# Substitutions in a nanobody against chorismate mutase

Target, chorismate mutase from Actinomycetes: MTKDHANGDPAPGTGTGAPRDGSGELRIRVPDASRITDLTAARAAIDAIDAALADLLARRTEVAGVVQRLKPVGGFAGRNPERERQIVAAMAERAPALGPDRLARIMNAVIEAGLEVAEETSRG

Starting nanobody, numbered sequentially along the chain: QVQLVESGGGLVQAGDSLRLSCAASGRSVSELYMAWFRQAPGKEREFVAAIRPNSRRTYYADSVRGRFTISKDNAKNTVNLRMNSLKSEDTAIYYCAAAPLFQLLFEDPGSGNAYWGQGTQVTVSS

Modelled complex:
């Protein structure tokens, strides 16, 4: 991974998602909810968060594809239940309001979507 | 509220084929991850195969990939395991399982987060 954004974080409060290239480090600015005072600003903040989320999901899908290609033949076709349980537990610590049950449902869908993309890409 | 009943086990010789069936009631097999696990004497229960909700996409343990095929029959509300090229190490009790999320299949059966059948014995003699 080549970094061209390592020490050049954008100034606070101007946030669109960080510039992206397909080979570089992804950096993301997220609006601070405590500074939102009206509906228009709230909607703009959600839009910025959703854009960042899409970028993260795209990168996660790319990395999952790399993992799929690097694994030995076999496994659960890209599923590892113990690792998935650990992922959900770690995410629940970072996002306690969502909690492990909601995060488990979210991550199951994310993992399945990534596997579908990886399989479609490998078939052409 | 899901009940699972396995059938089709028996005694076969190495190299033979066998087809297991799991009849589900209470919910459609299309709505759940449906799976087969097996447990040999003295060993922990291990994953064999699974099929995704609303999909034909399947997962297999390395030890059975290429030899076993899992499939659903939505009209009969069953899930099947066709086992080809059986080996003595395939000898086990085979359990049907169901869950709304893949990871729940791997929690302790006593936790109640997945549904389990009573099992059917498969014995492969050499």
């Amino acid at each position: 991974m080549t970094k061209d954004h390592a020490n050049g974080d954008p100034a606070p409060g101007t946030g669109t998602g960080a510039p992206r290239d397909g080979s570089g480090e992804l950096r993301i600015r997220v609006p601070d909810a405590s500074r939102i005072t009206d509906l228009t600003a709230a909607r703009a903040a959600i839009d910025a968060i959703d854009a960042a989320l899409a970028d993260l999901l795209a990168r996660r899908t790319e990395v999952a594809g790399v993992v799929q290609r690097l694994k030995p033949v076999g496994g659960f076709a890209g599923r590892n239940p113990e690792r998935e349980r650990q992922i959900v537990a770690a995410m629940a610590e970072r996002a306690p309001a969502l909690g492990p049950d909601r995060l488990a449902r979210i991550m199951n869908a994310v993992i399945e979507a990534g596997l579908e993309v990886a399989e479609e890409t490998s078939r052409g | 509220q899901v009940q699972l009943v396995e059938s089709g086990g028996g005694l076969v010789q190495a190299g033979d084929s066998l087809r297991l069936s799991c009849a589900a009631s209470g919910r459609s097999v299309s709505e759940l991850y449906m799976a087969w696990f097996r447990q040999a004497p003295g060993k922990e229960r291990e994953f064999v195969a699974a099929i995704r909700p609303n999909s034909r996409r399947t997962y297999y343990a390395d030890s059975v990939r290429g030899r076993f095929t899992i499939s659903k029959d939505n009209a009969k509300n069953t899930v099947n395991l066709r086992m080809n090229s059986l080996k003595s190490e395939d000898t086990a009790i085979y359990y049907c399982a169901a869950a709304p999320l893949f990871q729940l299949l791997f929690e302790d059966p006593g936790s109640g987060n997945a549904y389990w059948g009573q099992g059917t014995q498969v014995t492969v003699s050499s």

All structures and binding outcomes here are computed predictions, and none comes from an experiment.

Candidate 1. Phe102Lys, in CDR3, is predicted to bind much more weakly than the starting nanobody. The phenylalanine ring rests against target Phe76, Arg79 and Pro81, whereas the lysine variant has no reliable placement on the target. Lysine probably fails to replace the ring's flat, nonpolar surface, and it would bring a positive charge toward Arg79. The starting nanobody remains the parent sequence.

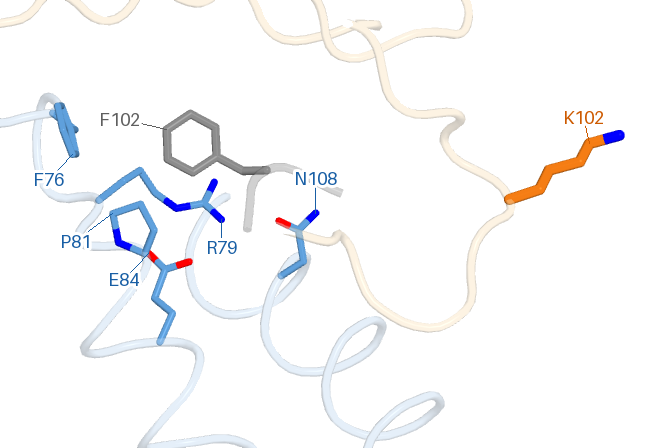
Phe102Lys overlaid on the parent's pose near target Phe76, Arg79 and Pro81, with the old side chain gray, the new one orange and target residues blue. Dashes in these pictures mark polar contacts in a single prediction; the description keeps to bonds found in a majority of the models.

Candidate 2. With Arg52Ser + Pro100Arg, the modelled interaction gets much stronger. In CDR2, Arg52 forms salt bridges with target Glu112 and Glu116, while serine only grazes Glu112. In CDR3, Arg100 replaces a proline with no stable contact and sits near the like-charged target Arg105. Neither change looks helpful locally, but binder Tyr33 gains a hydrogen bond to target Arg79, and binder Asn54 and Arg56 now engage target Glu116. The smaller serine may let its neighbors settle, though neither substitution can be credited alone. This candidate becomes the parent sequence.

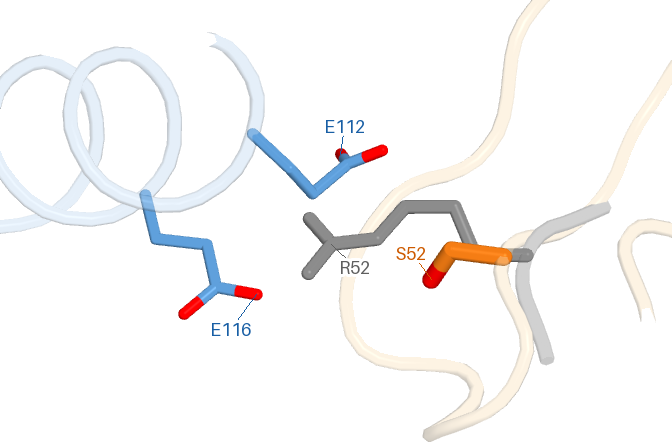
Arg52Ser beside target Glu112 and Glu116.

Candidate 3. Asn54Leu + Tyr59Arg is computed to be highly unfavorable and is dropped. Leucine cannot keep Asn54's hydrogen bond to target Glu116. Also in CDR2, Tyr59 hydrogen-bonds to target Arg79 and Glu112; arginine bonds to the Arg79 backbone but loses Glu112. Binder Arg56 lets go of Glu116 too, suggesting that the polar network comes apart.

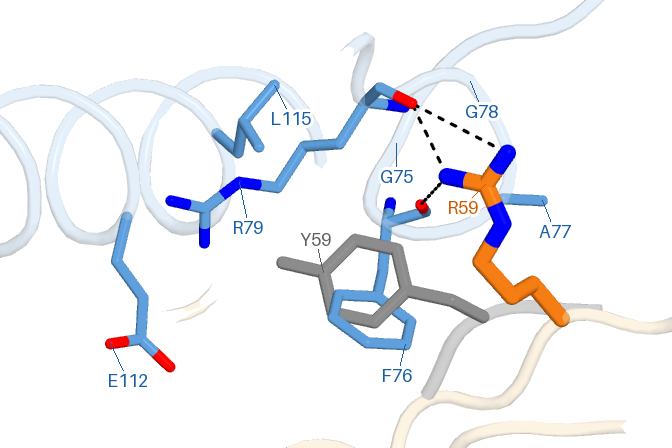
Tyr59Arg among target Phe76, Ala77, Arg79 and Glu112.

Candidate 4. Tyr33Leu + Arg100Leu makes the modelled interaction far weaker, with no dependable pose. In the parent sequence, Tyr33 of CDR1 hydrogen-bonds to target Arg79, Asn108 and Glu112, which a leucine side chain cannot do. That loss plausibly outweighs any relief from removing the positive charge near target Arg105.

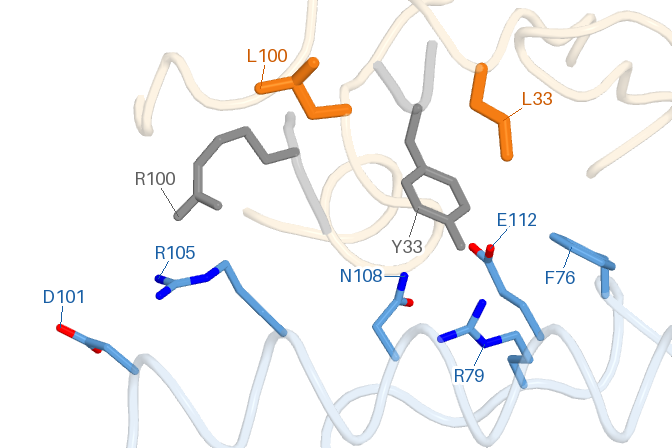
Tyr33Leu + Arg100Leu with target Arg79, Arg105, Asn108 and Glu112.

Candidate 5. Arg57Trp + Phe102Lys is predicted to be very harmful, and the complex becomes uncertain. Tryptophan cannot reproduce the salt bridges from Arg57, in CDR2, to target Glu112 and Glu119. However, Phe102Lys is already damaging alone in candidate 1, so this pair says little about position 57.

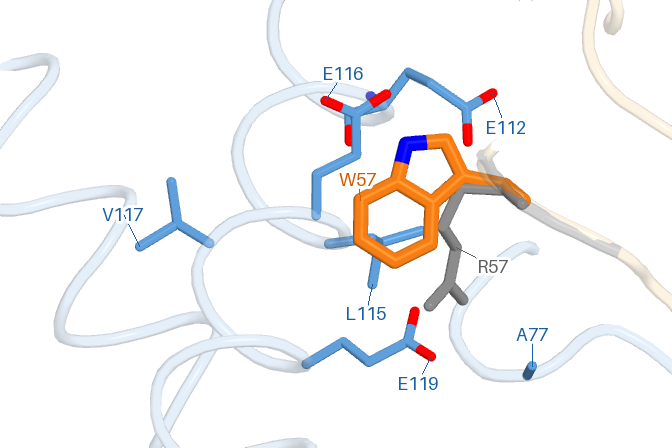
Arg57Trp overlaid on the parent's pose near target Glu112, Leu115, Glu116 and Glu119.

Candidate 6. A nanobody carrying Tyr33Ile + Ser52Thr is predicted to bind far more weakly. Isoleucine keeps none of the tyrosine's contacts, while threonine, like serine, only brushes target Glu112. Binder Asn54 and Arg56 also disengage from target Glu116. The missing tyrosine is the likelier cause, although threonine may contribute.

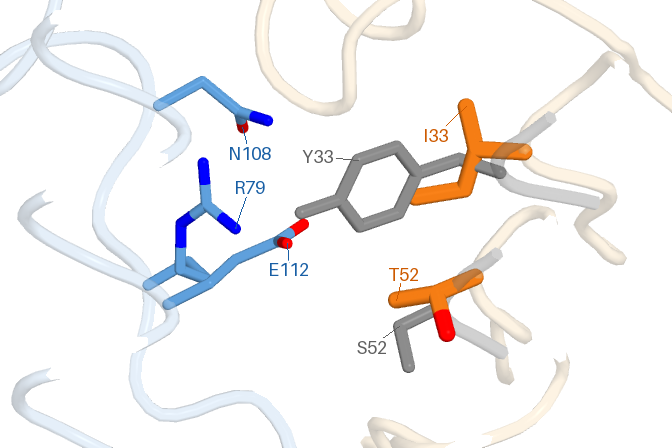
Tyr33Ile + Ser52Thr facing target Arg79, Asn108 and Glu112.

Candidate 7. For Tyr59Phe + Phe102Ile, the computed effect is strongly unfavorable, and no convincing pose emerges. Phenylalanine lacks the hydroxyl that links Tyr59 to target Arg79 and Glu112, and isoleucine replaces a flat ring with a branched chain beside target Phe76 and Pro81. Keeping both positions hydrophobic is apparently not enough.

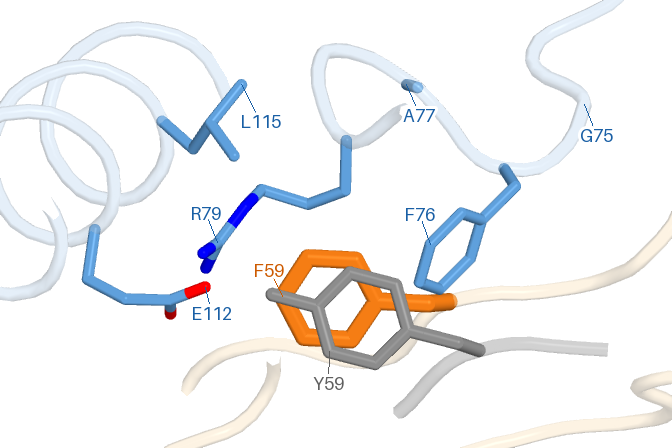
Tyr59Phe near target Phe76, Arg79, Glu112 and Leu115.

Candidate 8. The modelled interaction gets weaker with Arg56Tyr. This CDR2 arginine forms salt bridges with target Glu116 and Glu120, while tyrosine hardly reaches Glu116. Binder Tyr33, Asn54 and Arg57 each lose a polar contact as well. A long, positive side chain seems better suited to this acidic stretch than a neutral ring.

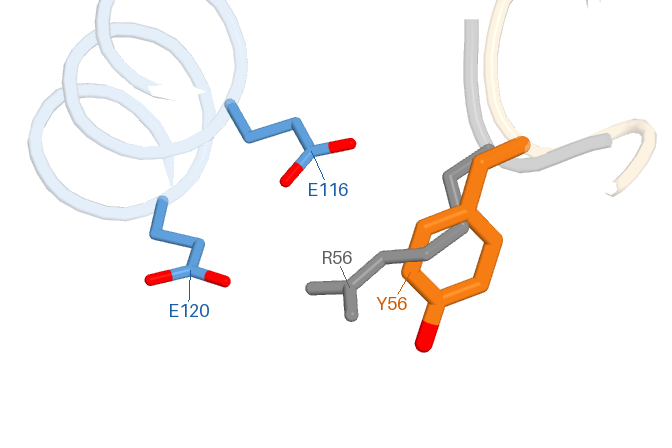
Arg56Tyr next to target Glu116 and Glu120.

Candidate 9. Phe102His + Gln103Glu is predicted to do great harm, leaving the binding geometry unresolved. Histidine offers target Phe76 and Pro81 a smaller, more polar ring. Binder Gln103 hydrogen-bonds to the backbone of target Arg85, and a glutamate there might be repelled by target Glu84. Either substitution could be responsible.

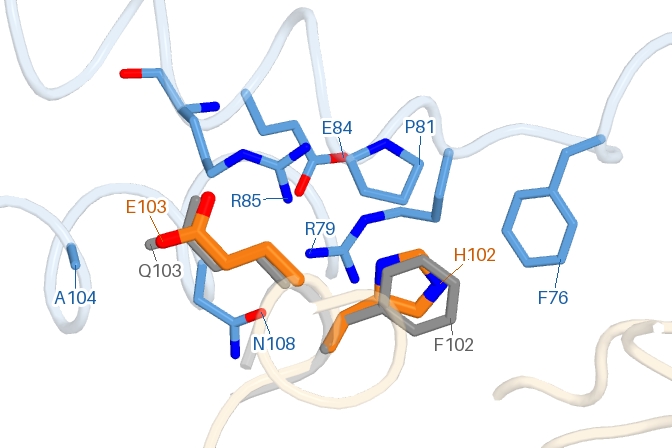
Phe102His + Gln103Glu with target Phe76, Pro81, Glu84 and Arg85.

Candidate 10. Arg56Glu + Tyr59Trp gives much weaker predicted binding. Glutamate puts a negative charge beside target Glu116, probably turning attraction into repulsion. Tryptophan still lies against target Phe76 and Arg79 and bonds to the Phe76 backbone, but the tyrosine's hydrogen bonds to Arg79 and Glu112 are gone.

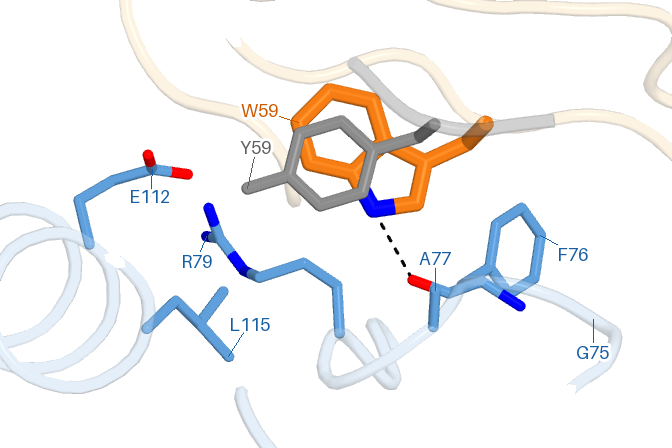
Tyr59Trp among target Phe76, Arg79 and Glu112.

Candidate 11. Tyr33Gln is computed to be very unfavorable, with no trustworthy placement. This substitution isolates Tyr33, which both hydrogen-bonds to and presses against target Asn108 and Glu112. Glutamine can also form hydrogen bonds, so the tyrosine's rigid ring and reach probably matter along with its polar tip.

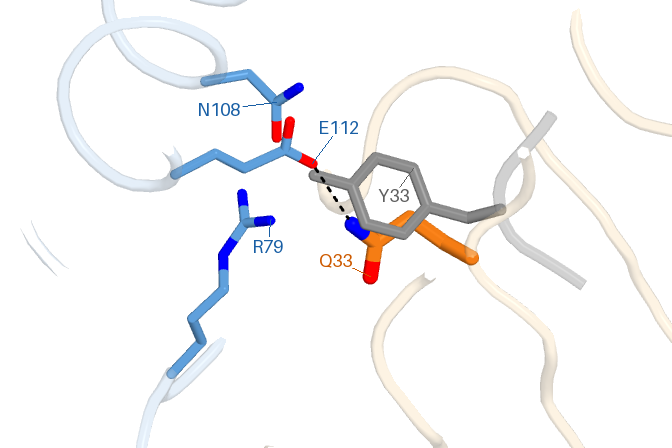
Tyr33Gln facing target Arg79, Asn108 and Glu112.

Candidate 12. With Arg57Tyr + Phe102Gln, the modelled interaction weakens greatly and the pose is uncertain. The pair removes both Arg57's salt bridges and the ring that meets target Phe76, Arg79 and Pro81. Given candidate 1, losing that ring may be explanation enough, which leaves tyrosine at 57 unjudged.

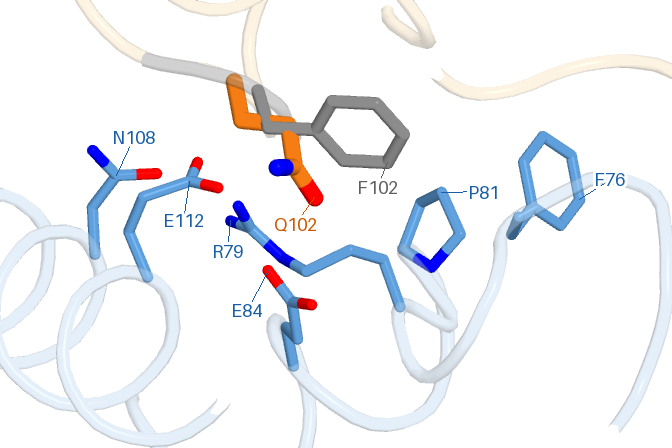
Phe102Gln overlaid on the parent's pose near target Phe76, Arg79 and Pro81.

Candidate 13. Arg57Met is predicted to bind more tightly. Methionine gives up the salt bridges to target Glu112 and Glu119 and a hydrogen bond to the backbone of target Ala77, yet still lies along Glu112, Leu115 and Glu116. The useful part of arginine here may be its hydrocarbon stem: methionine offers similar packing without the cost of stripping water from a charge. The substitution joins Arg52Ser + Pro100Arg in the parent sequence.

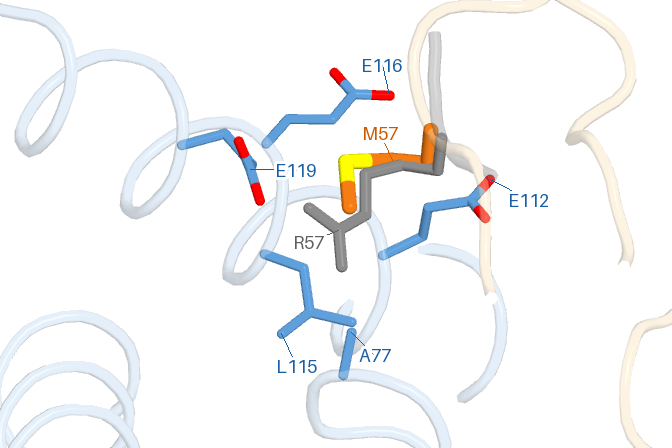
Arg57Met alongside target Glu112, Leu115, Glu116 and Glu119.

Candidate 14. Asn54Thr + Gln103Phe is predicted to be harmless, leaving binding about the same. Threonine loses the hydrogen bond to target Glu116, while phenylalanine turns glancing contacts with target Pro81, Glu84 and Ala104 into closer packing. A loss and a gain may cancel, or both may be small. The pair is not carried forward.

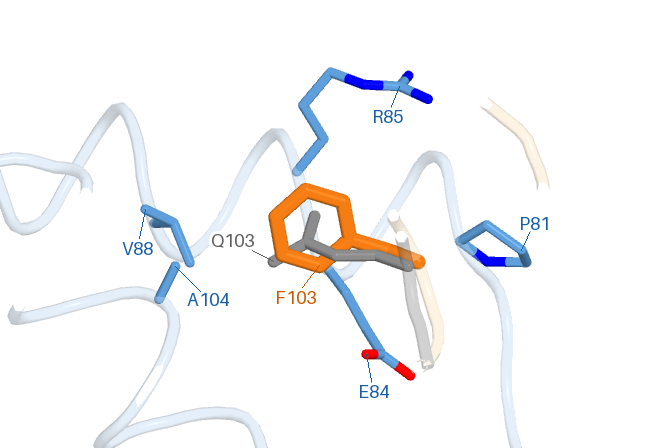
Gln103Phe near target Pro81, Glu84 and Ala104.

Candidate 15. Predicted binding falls sharply with Arg56Lys + Phe102Gln, and no reliable complex forms. Lysine preserves the positive charge at a position that meets target Glu116, so suspicion falls mainly on the loss of the Phe102 ring, though the effects are not separated.

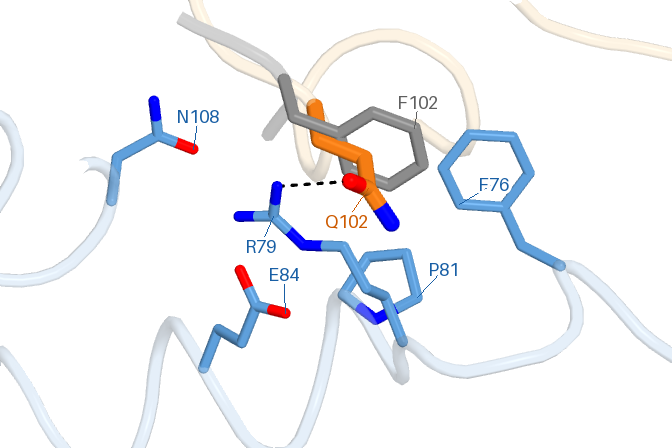
Phe102Gln beside target Phe76, Arg79 and Pro81.

Candidate 16. Tyr33Lys is predicted to be severely harmful, again without a settled pose. Lysine could in principle pair with target Glu112, but a flexible, charged chain seems a poor replacement for the tyrosine's combined packing and hydrogen bonding at target Asn108 and Glu112.

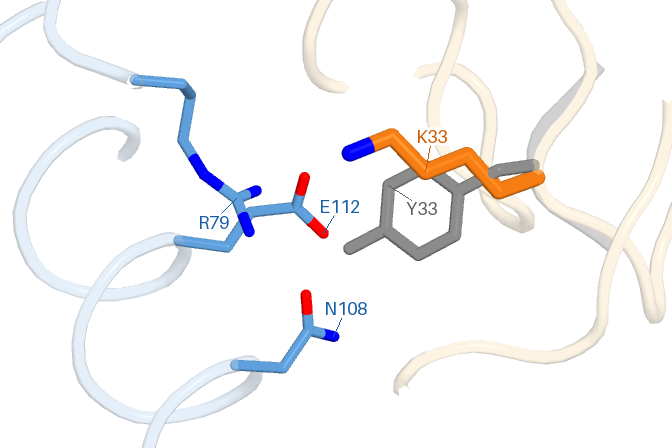
Tyr33Lys overlaid on the parent's pose near target Arg79, Asn108 and Glu112.

Candidate 17. Arg56Ile + Phe106Ala is computed to be unfavorable. Isoleucine still touches target Glu116, though without a complementary charge. In CDR3, alanine keeps Phe106's contact with target Pro81 but no longer reaches target Phe76. New contacts between binder Gln103 and target Arg85 apparently do not make up the difference.

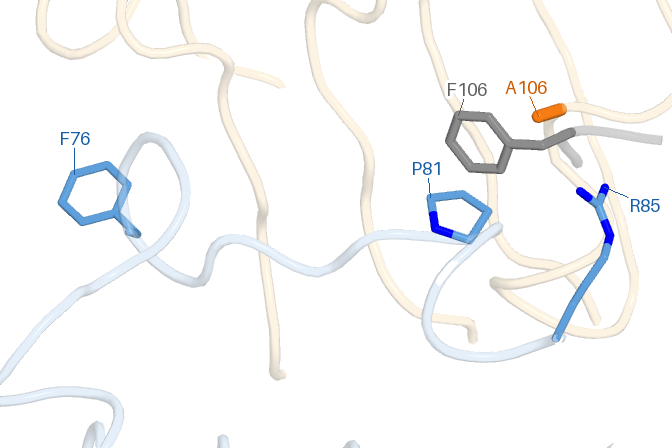
Phe106Ala with target Phe76, Pro81 and Arg85.

Candidate 18. Ser52Thr + Leu101Tyr leaves the modelled interaction much weaker. Threonine now sits against target Glu112, and tyrosine, in CDR3, meets target Ala104, Arg105 and Asn108 just as leucine does, so these contacts do not explain the drop. Binder Tyr33 loses its packing against Asn108, and binder Met57 against Glu112, hinting that the added bulk displaces them.

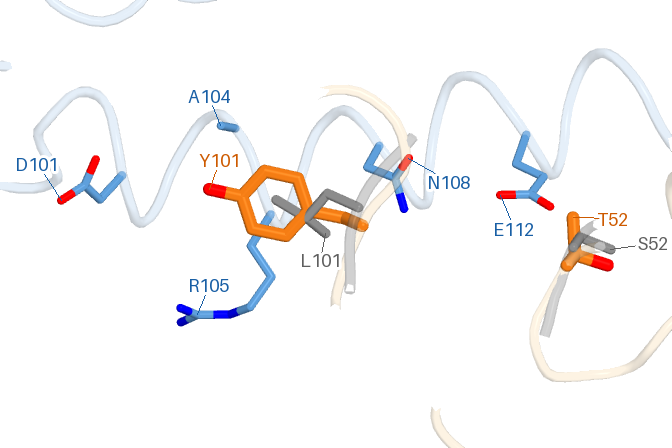
Ser52Thr + Leu101Tyr with target Ala104, Arg105, Asn108 and Glu112.

The best design overall is candidate 13, carrying Arg52Ser + Arg57Met + Pro100Arg. It is predicted to bind much more tightly than the starting nanobody, with moderate confidence in its modelled interface.

Final sequence: QVQLVESGGGLVQAGDSLRLSCAASGRSVSELYMAWFRQAPGKEREFVAAISPNSRMTYYADSVRGRFTISKDNAKNTVNLRMNSLKSEDTAIYYCAAARLFQLLFEDPGSGNAYWGQGTQVTVSS

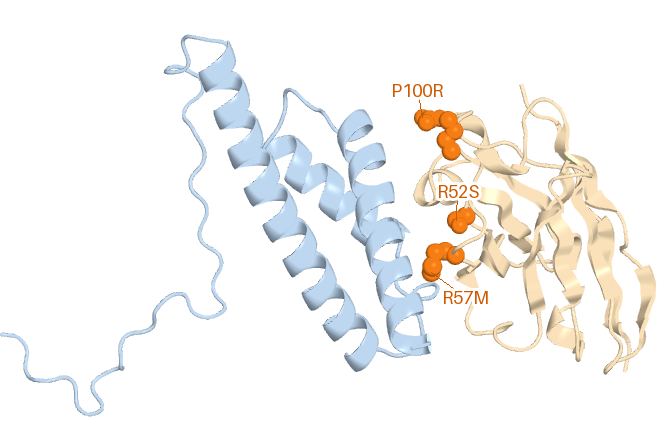
The final complex, with the target pale blue, the binder pale orange and the side chains from Arg52Ser + Arg57Met + Pro100Arg as orange spheres.

Against this target, the predictions favor an aromatic core. Binder Tyr33 supplies a ring and a hydroxyl to target Asn108 and Glu112, while binder Phe102 covers target Phe76, Arg79 and Pro81. Every candidate that replaces either is predicted to bind far more weakly. Binder Tyr59, bonded to Arg79 and Glu112, also looks worth keeping, as do the nonpolar Leu101 and Phe106, although the evidence for these three comes only from paired substitutions.

Along the target's acidic helix, the predictions favor positive charge selectively. Arginine suits binder position 56, near target Glu116, but flexible, nonpolar methionine does better at 57, over target Leu115. A small serine at binder position 52 is favored together with arginine at 100, and binder positions 54 and 103 tolerate at least one joint change. The changes to avoid are replacing the core aromatics and, less certainly, placing an acid at 56 or enlarging 52 and 101 together.